Varying a minibinder against a YceI family protein

The binder covers a mixed surface on its target, a YceI family protein from Actinomycetota. Methionines, alanines and a leucine offer nonpolar contacts across helices and loops, alongside charged lysine and aspartate side chains.

Target sequence: MSIEAGTHKLGPSNGSLQVKTGKEGAAAKMGHNLVLGVNSWEATVEGGDSPSISLTADPESVEVISGEGGAKPLSDKDKGEIKKSITKKVLGGSQITFRSTSVEDNGAQMLAKGDLSIAGKSNSVSVPLSVSGGKISGSLSLSQKDFAIKQFSTMMGALKVSDQVEVVFEGQV

Starting binder, 64 residues: QITLAEEDEYFELFYASRRRAAGLGEDEVSESFPEAVVEAFIEFIESSSDDELEEFAERARRAQ

Backbone model:
Amino acid sequence: MSIEAGTHKLGPSNGSLQVKTGKEGAAAKMGHNLVLGVNSWEATVEGGDSPSISLTADPESVEVISGEGGAKPLSDKDKGEIKKSITKKVLGGSQITFRSTSVEDNGAQMLAKGDLSIAGKSNSVSVPLSVSGGKISGSLSLSQKDFAIKQFSTMMGALKVSDQVEVVFEGQV
Amino acid sequence: QITLAEEDEYFELFYASRRRAAGLGEDEVSESFPEAVVEAFIEFIESSSDDELEEFAERARRAQ
């Protein structure tokens, strides 16, 4: 499988970028598993013989799409407060970026390796990609600790957002 | 329906009430005390109406 030659511009109009968070702790029953959407982002995907991927995303554009679990459903007011916490306390003002260092076809999948920057801290990551029918997709499990992001905690430490979060990406190429 | 911010406040009030009922100062709680209180709080939330929760909170605030 391979990415069609040429430059492909991706964003919310022809793709999606989401973050899925978990919950843990003695009071995990009270917490919610969240699906967050990133509503302002742009990716440039180069296809052909020397494929590459770069992405930028605005941390202020994170919104809560849904929450599962908890003693009660999330209200719109709850979603607003969660957004403020994420953008002000967790992510800060630094732009989110990914820059590939290699994109290789290993037969079953493509593998994008590169530098991911979140909250002003960069780490090397590997993202398995599926490319089929003009669609590119992938997911990546991240440790918030690797980016010096402390787990969000409430109820005197009895309820935390899990350290591992899943980033899910797809777009049309 | 109570918000997440209200739940957090109610837990703090509930925790302080349980600590005082046990005769404990803030420095005297064991590491397991918060977890034990969590179980009681979950049961309290699940068995109470929104009105009952607010009545509890009002009483607990006045007891401070």
């Amino acid at each position: 499988m391979s990415i069609e030659a040429g430059t492909h511009k991706l964003g919310p109009s022809n793709g999606s970028l989401q973050v899925k968070t978990g919950k843990e702790g003695a009071a995990a029953k009270m917490g919610h598993n969240l699906v967050l959407g990133v509503n302002s982002w742009e990716a440039t995907v180069e296809g052909g013989d020397s494929p590459s991927i770069s992405l930028t995303a605005d941390p202020e554009s994170v919104e809560v799409i849904s929450g599962e679990g908890g003693a009660k459903p999330l209200s719109d007011k709850d979603k607003g407060e969660i957004k403020k916490s994420i953008t002000k306390k967790v992510l800060g003002g630094s732009q989110i970026t990914f820059r590939s260092t290699s994109v290789e076809d290993n037969g079953a999948q493509m593998l994008a390796k590169g530098d991911l920057s979140i909250a002003g801290k960069s780490n090397s990551v590997s993202v398995p990609l599926s490319v089929s029918g003009g669609k590119i997709s992938g997911s990546l499990s991240l440790s918030q600790k690797d980016f010096a992001i402390k787990q969000f905690s409430t109820m005197m430490g009895a309820l935390k957002v899990s350290d591992q979060v899943e980033v899910v990406f797809e777009g049309q190429v | 329906q109570i918000t997440l911010a209200e739940e957090d406040e109610y837990f703090e009030l509930f925790y302080a009430s349980r600590r005082r009922a046990a005769g404990l100062g803030e420095d005297e709680v064991s590491e397991s005390f918060p977890e034990a209180v969590v179980e009681a709080f979950i049961e309290f939330i699940e068995s109470s109406s929104d009105d009952e929760l607010e009545e509890f909170a009002e009483r607990a605030r006045r007891a401070q």

Every structure and binding effect here is computed, not measured. Each variant makes swaps in the binder's parent sequence, the best design so far, and these are dropped unless said to carry forward.

Binder Phe11, in the first helix, rests against target Met155 and Met156. For binding, is the F11A variant an upgrade or a downgrade?

Result: A large predicted downgrade. The binder has no reliable placement, probably because a methyl group cannot replace the ring's broad contact with the methionines.

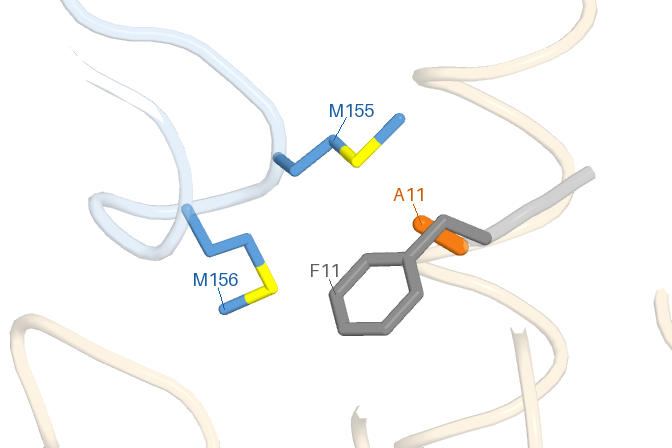
F11A beside target Met155 and Met156, with the old side chain gray, the new one orange and target residues blue. In every panel, a dashed line is a polar contact in that particular model; the discussion ignores those that don't recur across predictions.

Binder Gln1 touches target Lys72, and Phe41 in the second helix meets target Met155. Can Q1T with F41A be regarded as beneficial?

Result: No, the pair is predicted to be inconsequential. Thr1 only grazes Lys72, Ala41 has no stable partner, and Phe11 loses target Met156. New contacts may compensate: binder Glu7 meets target Met30 and Met155, and binder Ile42 meets target Ala27.

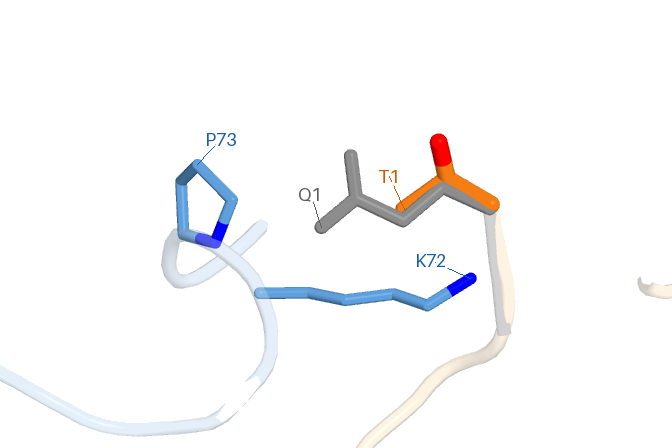
Q1T beside target Lys72 and Pro73.

Gln1 and Ile2, in the binder's opening loop, both lean on target Lys72. How do Q1I and I2D change affinity?

Result: They are predicted to lower it. The binding position becomes uncertain, perhaps because aspartate removes nonpolar contact with the lysine's carbon chain, though either swap could be responsible.

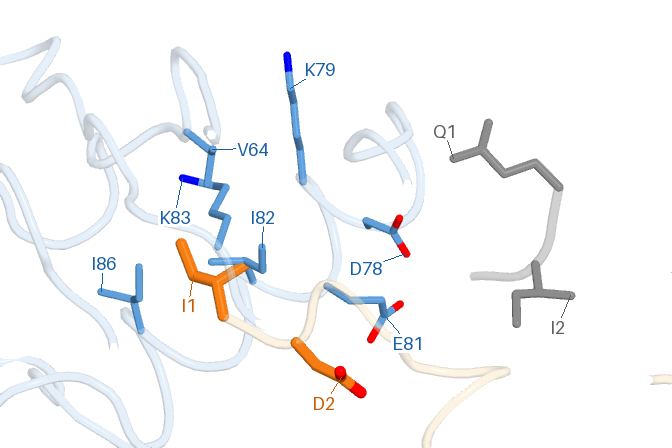
Q1I and I2D, laid onto the parent's pose, with target residues including Asp78, Glu81 and Ile82.

Binder Thr3 brushes target Lys77 and Asp78, while Glu7 in the first helix skims target Met30, Ala71 and Lys72. Is T3K with E7W an upgrade or a downgrade?

Result: A predicted downgrade. No dependable complex emerges. Tryptophan may crowd the site, or the new lysine may repel Lys77.

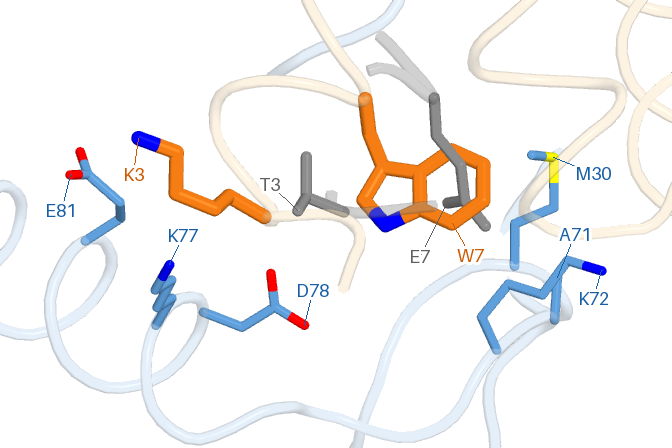
T3K and E7W near target Met30, Lys72, Lys77 and Asp78.

Binder Val38, in the second helix, covers target Ala26 and Ala27. Does V38I benefit engagement of the target?

Result: No, the modelled effect is negligible. Ile38 also reaches target Ala158, and binder Thr3 settles against target Lys77, so extra contact need not mean a better design.

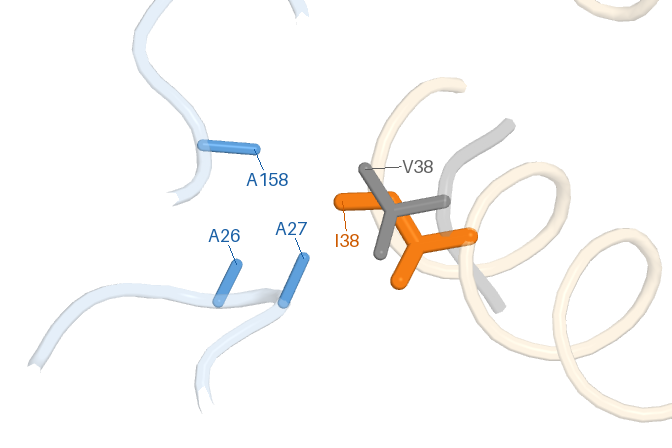
V38I beside target Ala26, Ala27 and Ala158.

In the binder's first helix, Ala5 has no steady partner and Glu7 only skims target Met30, Ala71 and Lys72. How do A5E and E7Q change affinity?

Result: They are predicted to raise it, and both carry forward. Glu5 makes no lasting contact, while Gln7 lies against Met30. A neutral amide plausibly suits that nonpolar neighbor better than a charge does, though neither swap is tested alone.

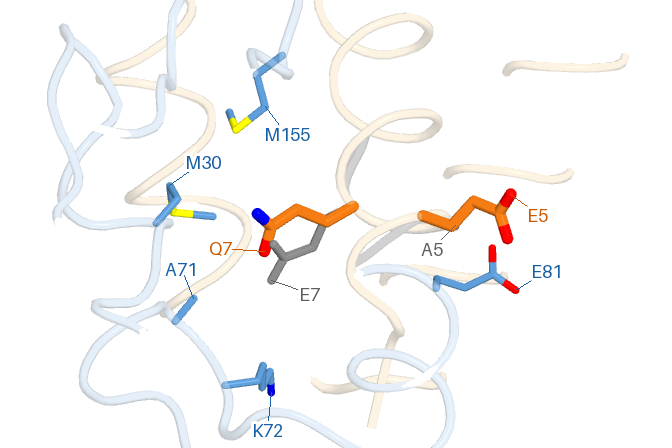
A5E and E7Q near target Met30, Lys72, Glu81 and Met155.

Binder Leu4, in the first helix, nestles against target Leu74 and Asp78, and its backbone hydrogen-bonds to Asp78. Binder Gln7 touches target Met30. Is L4W with Q7E an upgrade or a downgrade?

Result: A large computed downgrade, with no convincing bound arrangement. Tryptophan may be too bulky here, and Q7E also restores the charge beside Met30.

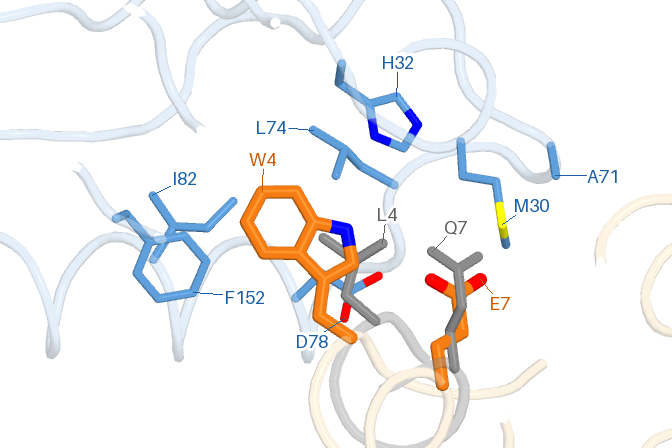
L4W and Q7E near target Met30, His32, Leu74 and Asp78.

Binder Leu4 sits on target Leu74 and Asp78, while Glu35 in the second helix hardly reaches target Ala26. Can L4K with E35S be considered beneficial?

Result: No, it is predicted to be highly detrimental. The binder finds no clear seat, and placing a charge against Leu74 seems likelier to blame than altering a marginal contact.

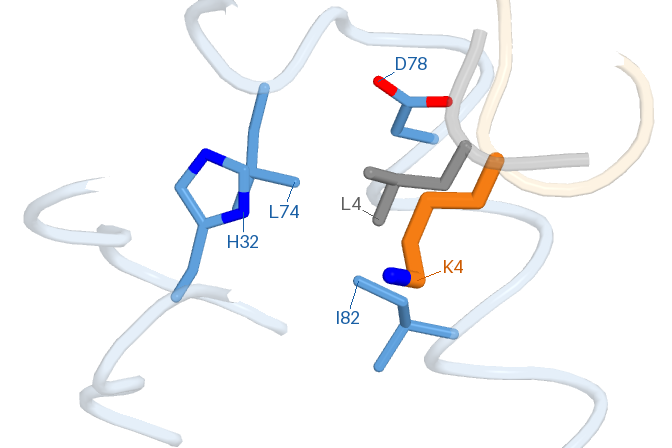
L4K beside target His32, Leu74, Asp78 and Ile82.

In the parent sequence, first-helix Glu12 lies against target Met156. How does E12P change affinity?

Result: The prediction is lower affinity. Pro12 still touches Met156, so contacts do not explain the loss. Proline lacks a backbone amide hydrogen and may disturb the helix.

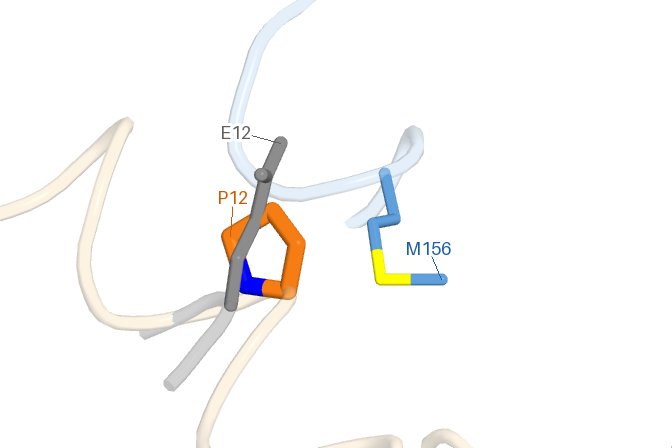
E12P beside target Met156.

Binder Leu4 contacts target Leu74 and Asp78, whereas binder Glu5 has no regular partner. Is L4G with E5I an upgrade or a downgrade?

Result: A steep predicted downgrade, leaving the complex poorly defined. Glycine removes the side chain and tends to loosen helices, a plausible cause, although E5I may contribute.

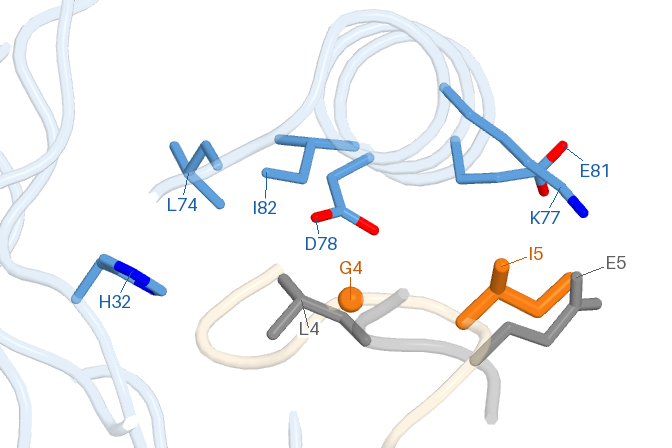
L4G and E5I near target Leu74, Asp78, Glu81 and Ile82.

Binder Leu4 meets target Leu74 and Asp78, and second-helix Glu46 forms a salt bridge with target Lys29. Is L4F with E46L beneficial?

Result: No, it is modelled as detrimental. Phe4 keeps leucine's contacts and adds target His32 and Ile82, while Leu46 trades the salt bridge for contact with target Ala71. The lost charge pair or a strained fit of the ring could outweigh the added packing.

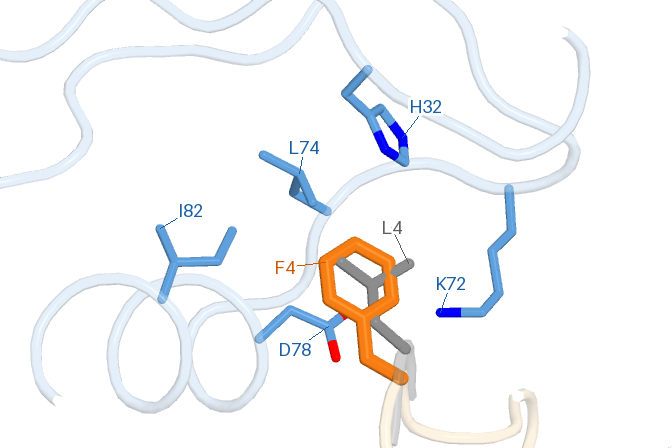
L4F beside target His32, Leu74, Asp78 and Ile82.

Binder Phe11 covers target Met155 and Met156, and Tyr15, one helical turn along, shares Met156. How do F11M and Y15Q change affinity?

Result: Predicted affinity falls sharply. No trustworthy placement remains, suggesting that flexible side chains cannot stand in for both aromatic rings.

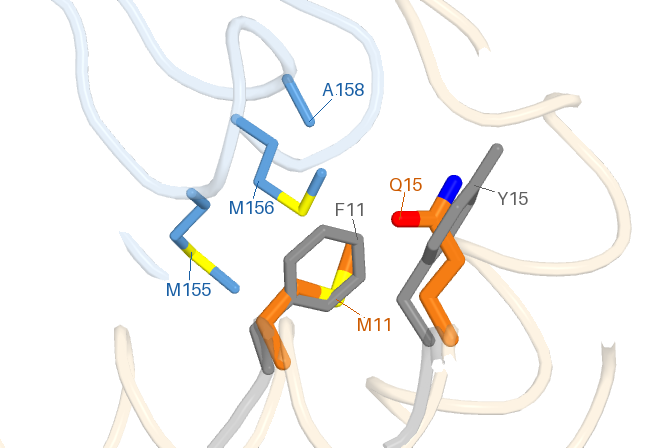
F11M and Y15Q beside target Met155, Met156 and Ala158.

With binder Phe11 lying across target Met155 and Met156, is F11L alone an upgrade or a downgrade?

Result: A predicted downgrade, though milder than with alanine. Leu11 retains both methionines, but the interface shifts. Despite some gains elsewhere, binder Gln7, Glu12 and Val38 lose target Met30, Met156 and Ala26, respectively. The ring's shape seems to matter as well as its nonpolar character.

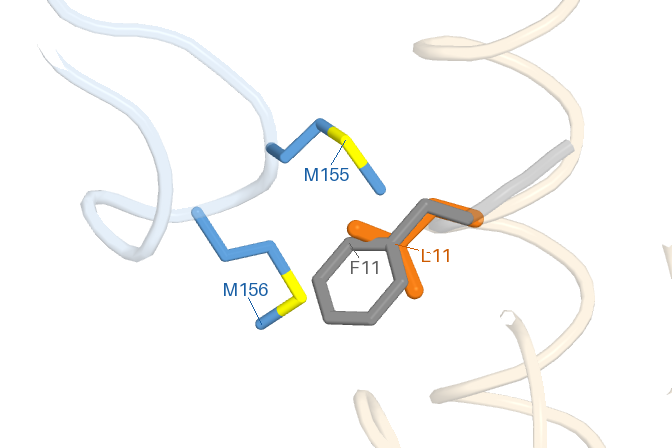
F11L beside target Met155 and Met156.

Binder Ile45, in the second helix, presses on target Met30. Can I45E be regarded as beneficial?

Result: No, it is predicted to harm binding. Glu45 only grazes target Met30 and Lys72, and binder Gln7 loses Met30, although binder Ile2 gains Lys72. A carboxylate is probably a poor cover for methionine.

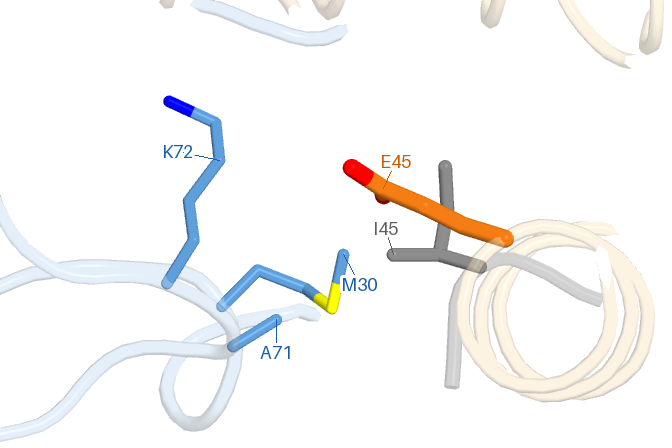
I45E beside target Met30, Ala71 and Lys72.

Binder Gln7 touches target Met30, and binder Phe11 spans target Met155 and Met156. What do Q7L and F11V do to affinity?

Result: They are predicted to lower it greatly, leaving no credible binding position. Losing the ring is the likelier cause, given the single swaps at position 11, but Q7L cannot be cleared.

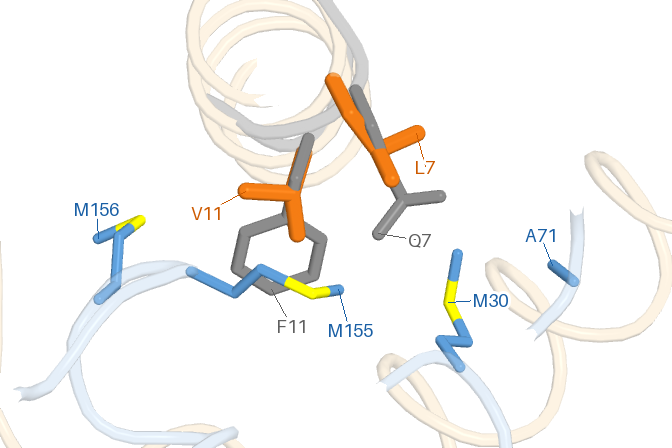
Q7L and F11V near target Met30, Ala71, Met155 and Met156.

Binder Glu35 lightly touches target Ala26, and binder Ile45 rests on target Met30. Is E35D with I45V an upgrade or a downgrade?

Result: A predicted upgrade, and both swaps join the parent sequence. Each shorter side chain keeps its chemistry and its partner, so the contacts reveal neither the reason nor which swap matters.

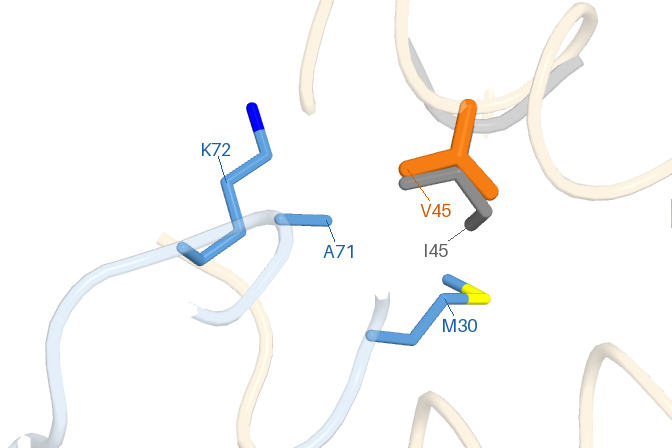
I45V beside target Met30, Ala71 and Lys72.

Binder Asp8, in the first helix, hydrogen-bonds to target Thr154 and the backbone of target Met155. Does D8A benefit engagement?

Result: Yes, it is predicted to be beneficial, and it carries forward. Ala8 scarcely reaches either residue. Binder Gln1 and Thr3 gain contact with target Lys72 and Lys77, respectively, while binder Glu5 nears the like-charged target Glu81. Aspartate's hydrogen bonds may not have repaid the cost of shedding water, and alanine also favors helices.

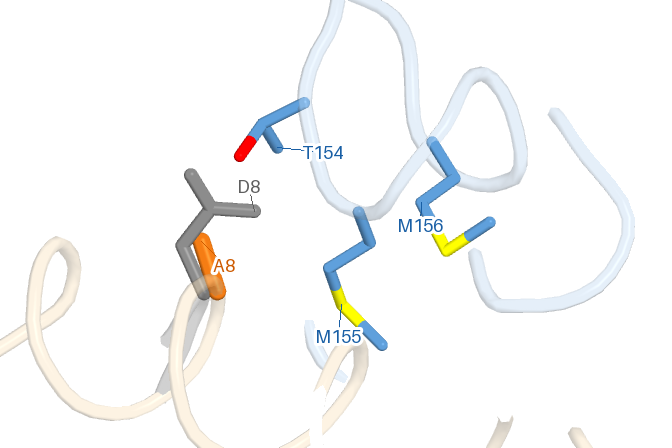
D8A beside target Thr154, Met155 and Met156.

Binder Glu5 sits near target Glu81, and binder Gln7 lies on target Met30. How do E5R and Q7Y change affinity?

Result: Computed affinity drops. Arg5 forms a salt bridge with Glu81, and Tyr7 touches Met30 and target Lys72, which binder Gln1 loses. These mostly favorable-looking contacts do not account for the decline.

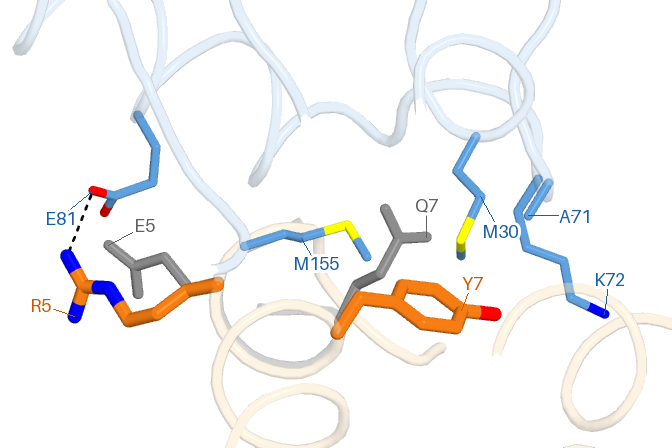
E5R and Q7Y near target Met30, Lys72 and Glu81.

Binder Tyr15 leans on target Met156, while Pro34 in the second helix has no consistent target contact. Is Y15F with P34F an upgrade or a downgrade?

Result: A predicted upgrade, and both swaps are kept. Phe15 retains Met156, and Phe34 reaches both Met156 and target Ala158. More aromatic cover around the methionine is a likely reason, though the swaps' separate effects are unknown.

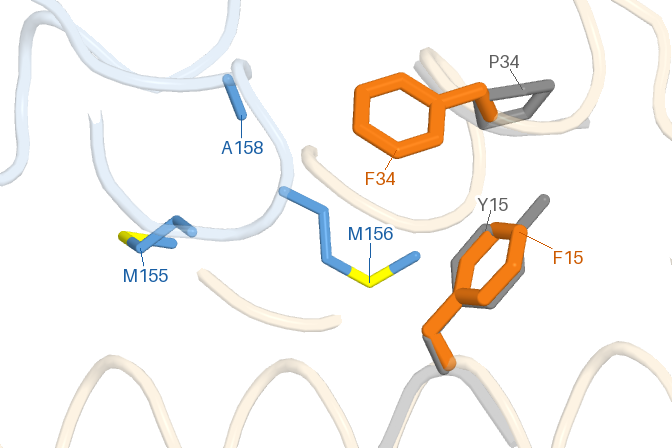
Y15F and P34F beside target Met155, Met156 and Ala158.

This variant is the best overall, carrying A5E, E7Q, D8A, Y15F, P34F, E35D and I45V. It is predicted to bind far better than the starting design, with a confidently modelled interface.

Final binder: QITLEEQAEYFELFFASRRRAAGLGEDEVSESFFDAVVEAFIEFVESSSDDELEEFAERARRAQ

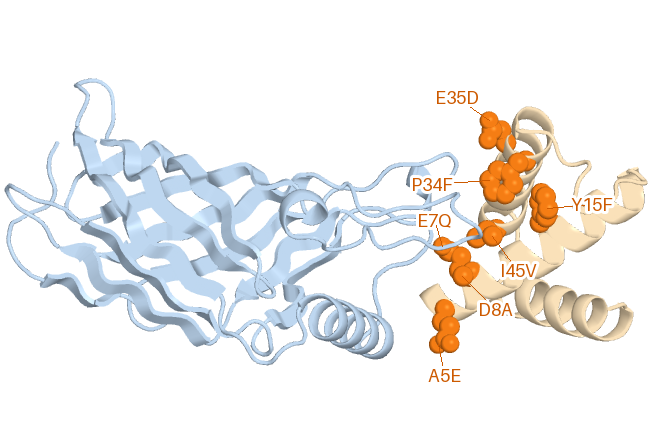
The final complex, with the target pale blue, the binder pale orange and side chains that differ from the start as orange spheres.

What does this target want from a binder? The predictions favor aromatic rings against its Met155 and Met156 loop. The case is clearest for binder Phe11, joined in the best design by Phe15 and Phe34. Nearby, at binder position 8, small alanine is preferred to a hydrogen-bonding aspartate.

Around target Met30, the predictions favor uncharged binder side chains: Gln7, Ile42, Val45 and Phe41, the last of which appears replaceable in one paired swap. Valine or isoleucine at binder position 38 suits target Ala26 and Ala27. Binder Leu4 looks worth keeping against target Leu74 and Asp78, although it is only ever changed alongside another residue. The best design also retains salt bridges from binder Glu46 and Asp50 to target Lys29 and Lys72, respectively.

The predictions argue against removing the ring at binder position 11, putting proline at 12 or placing an acid at 45, and less certainly against replacing Leu4 or adding a large aromatic at 7.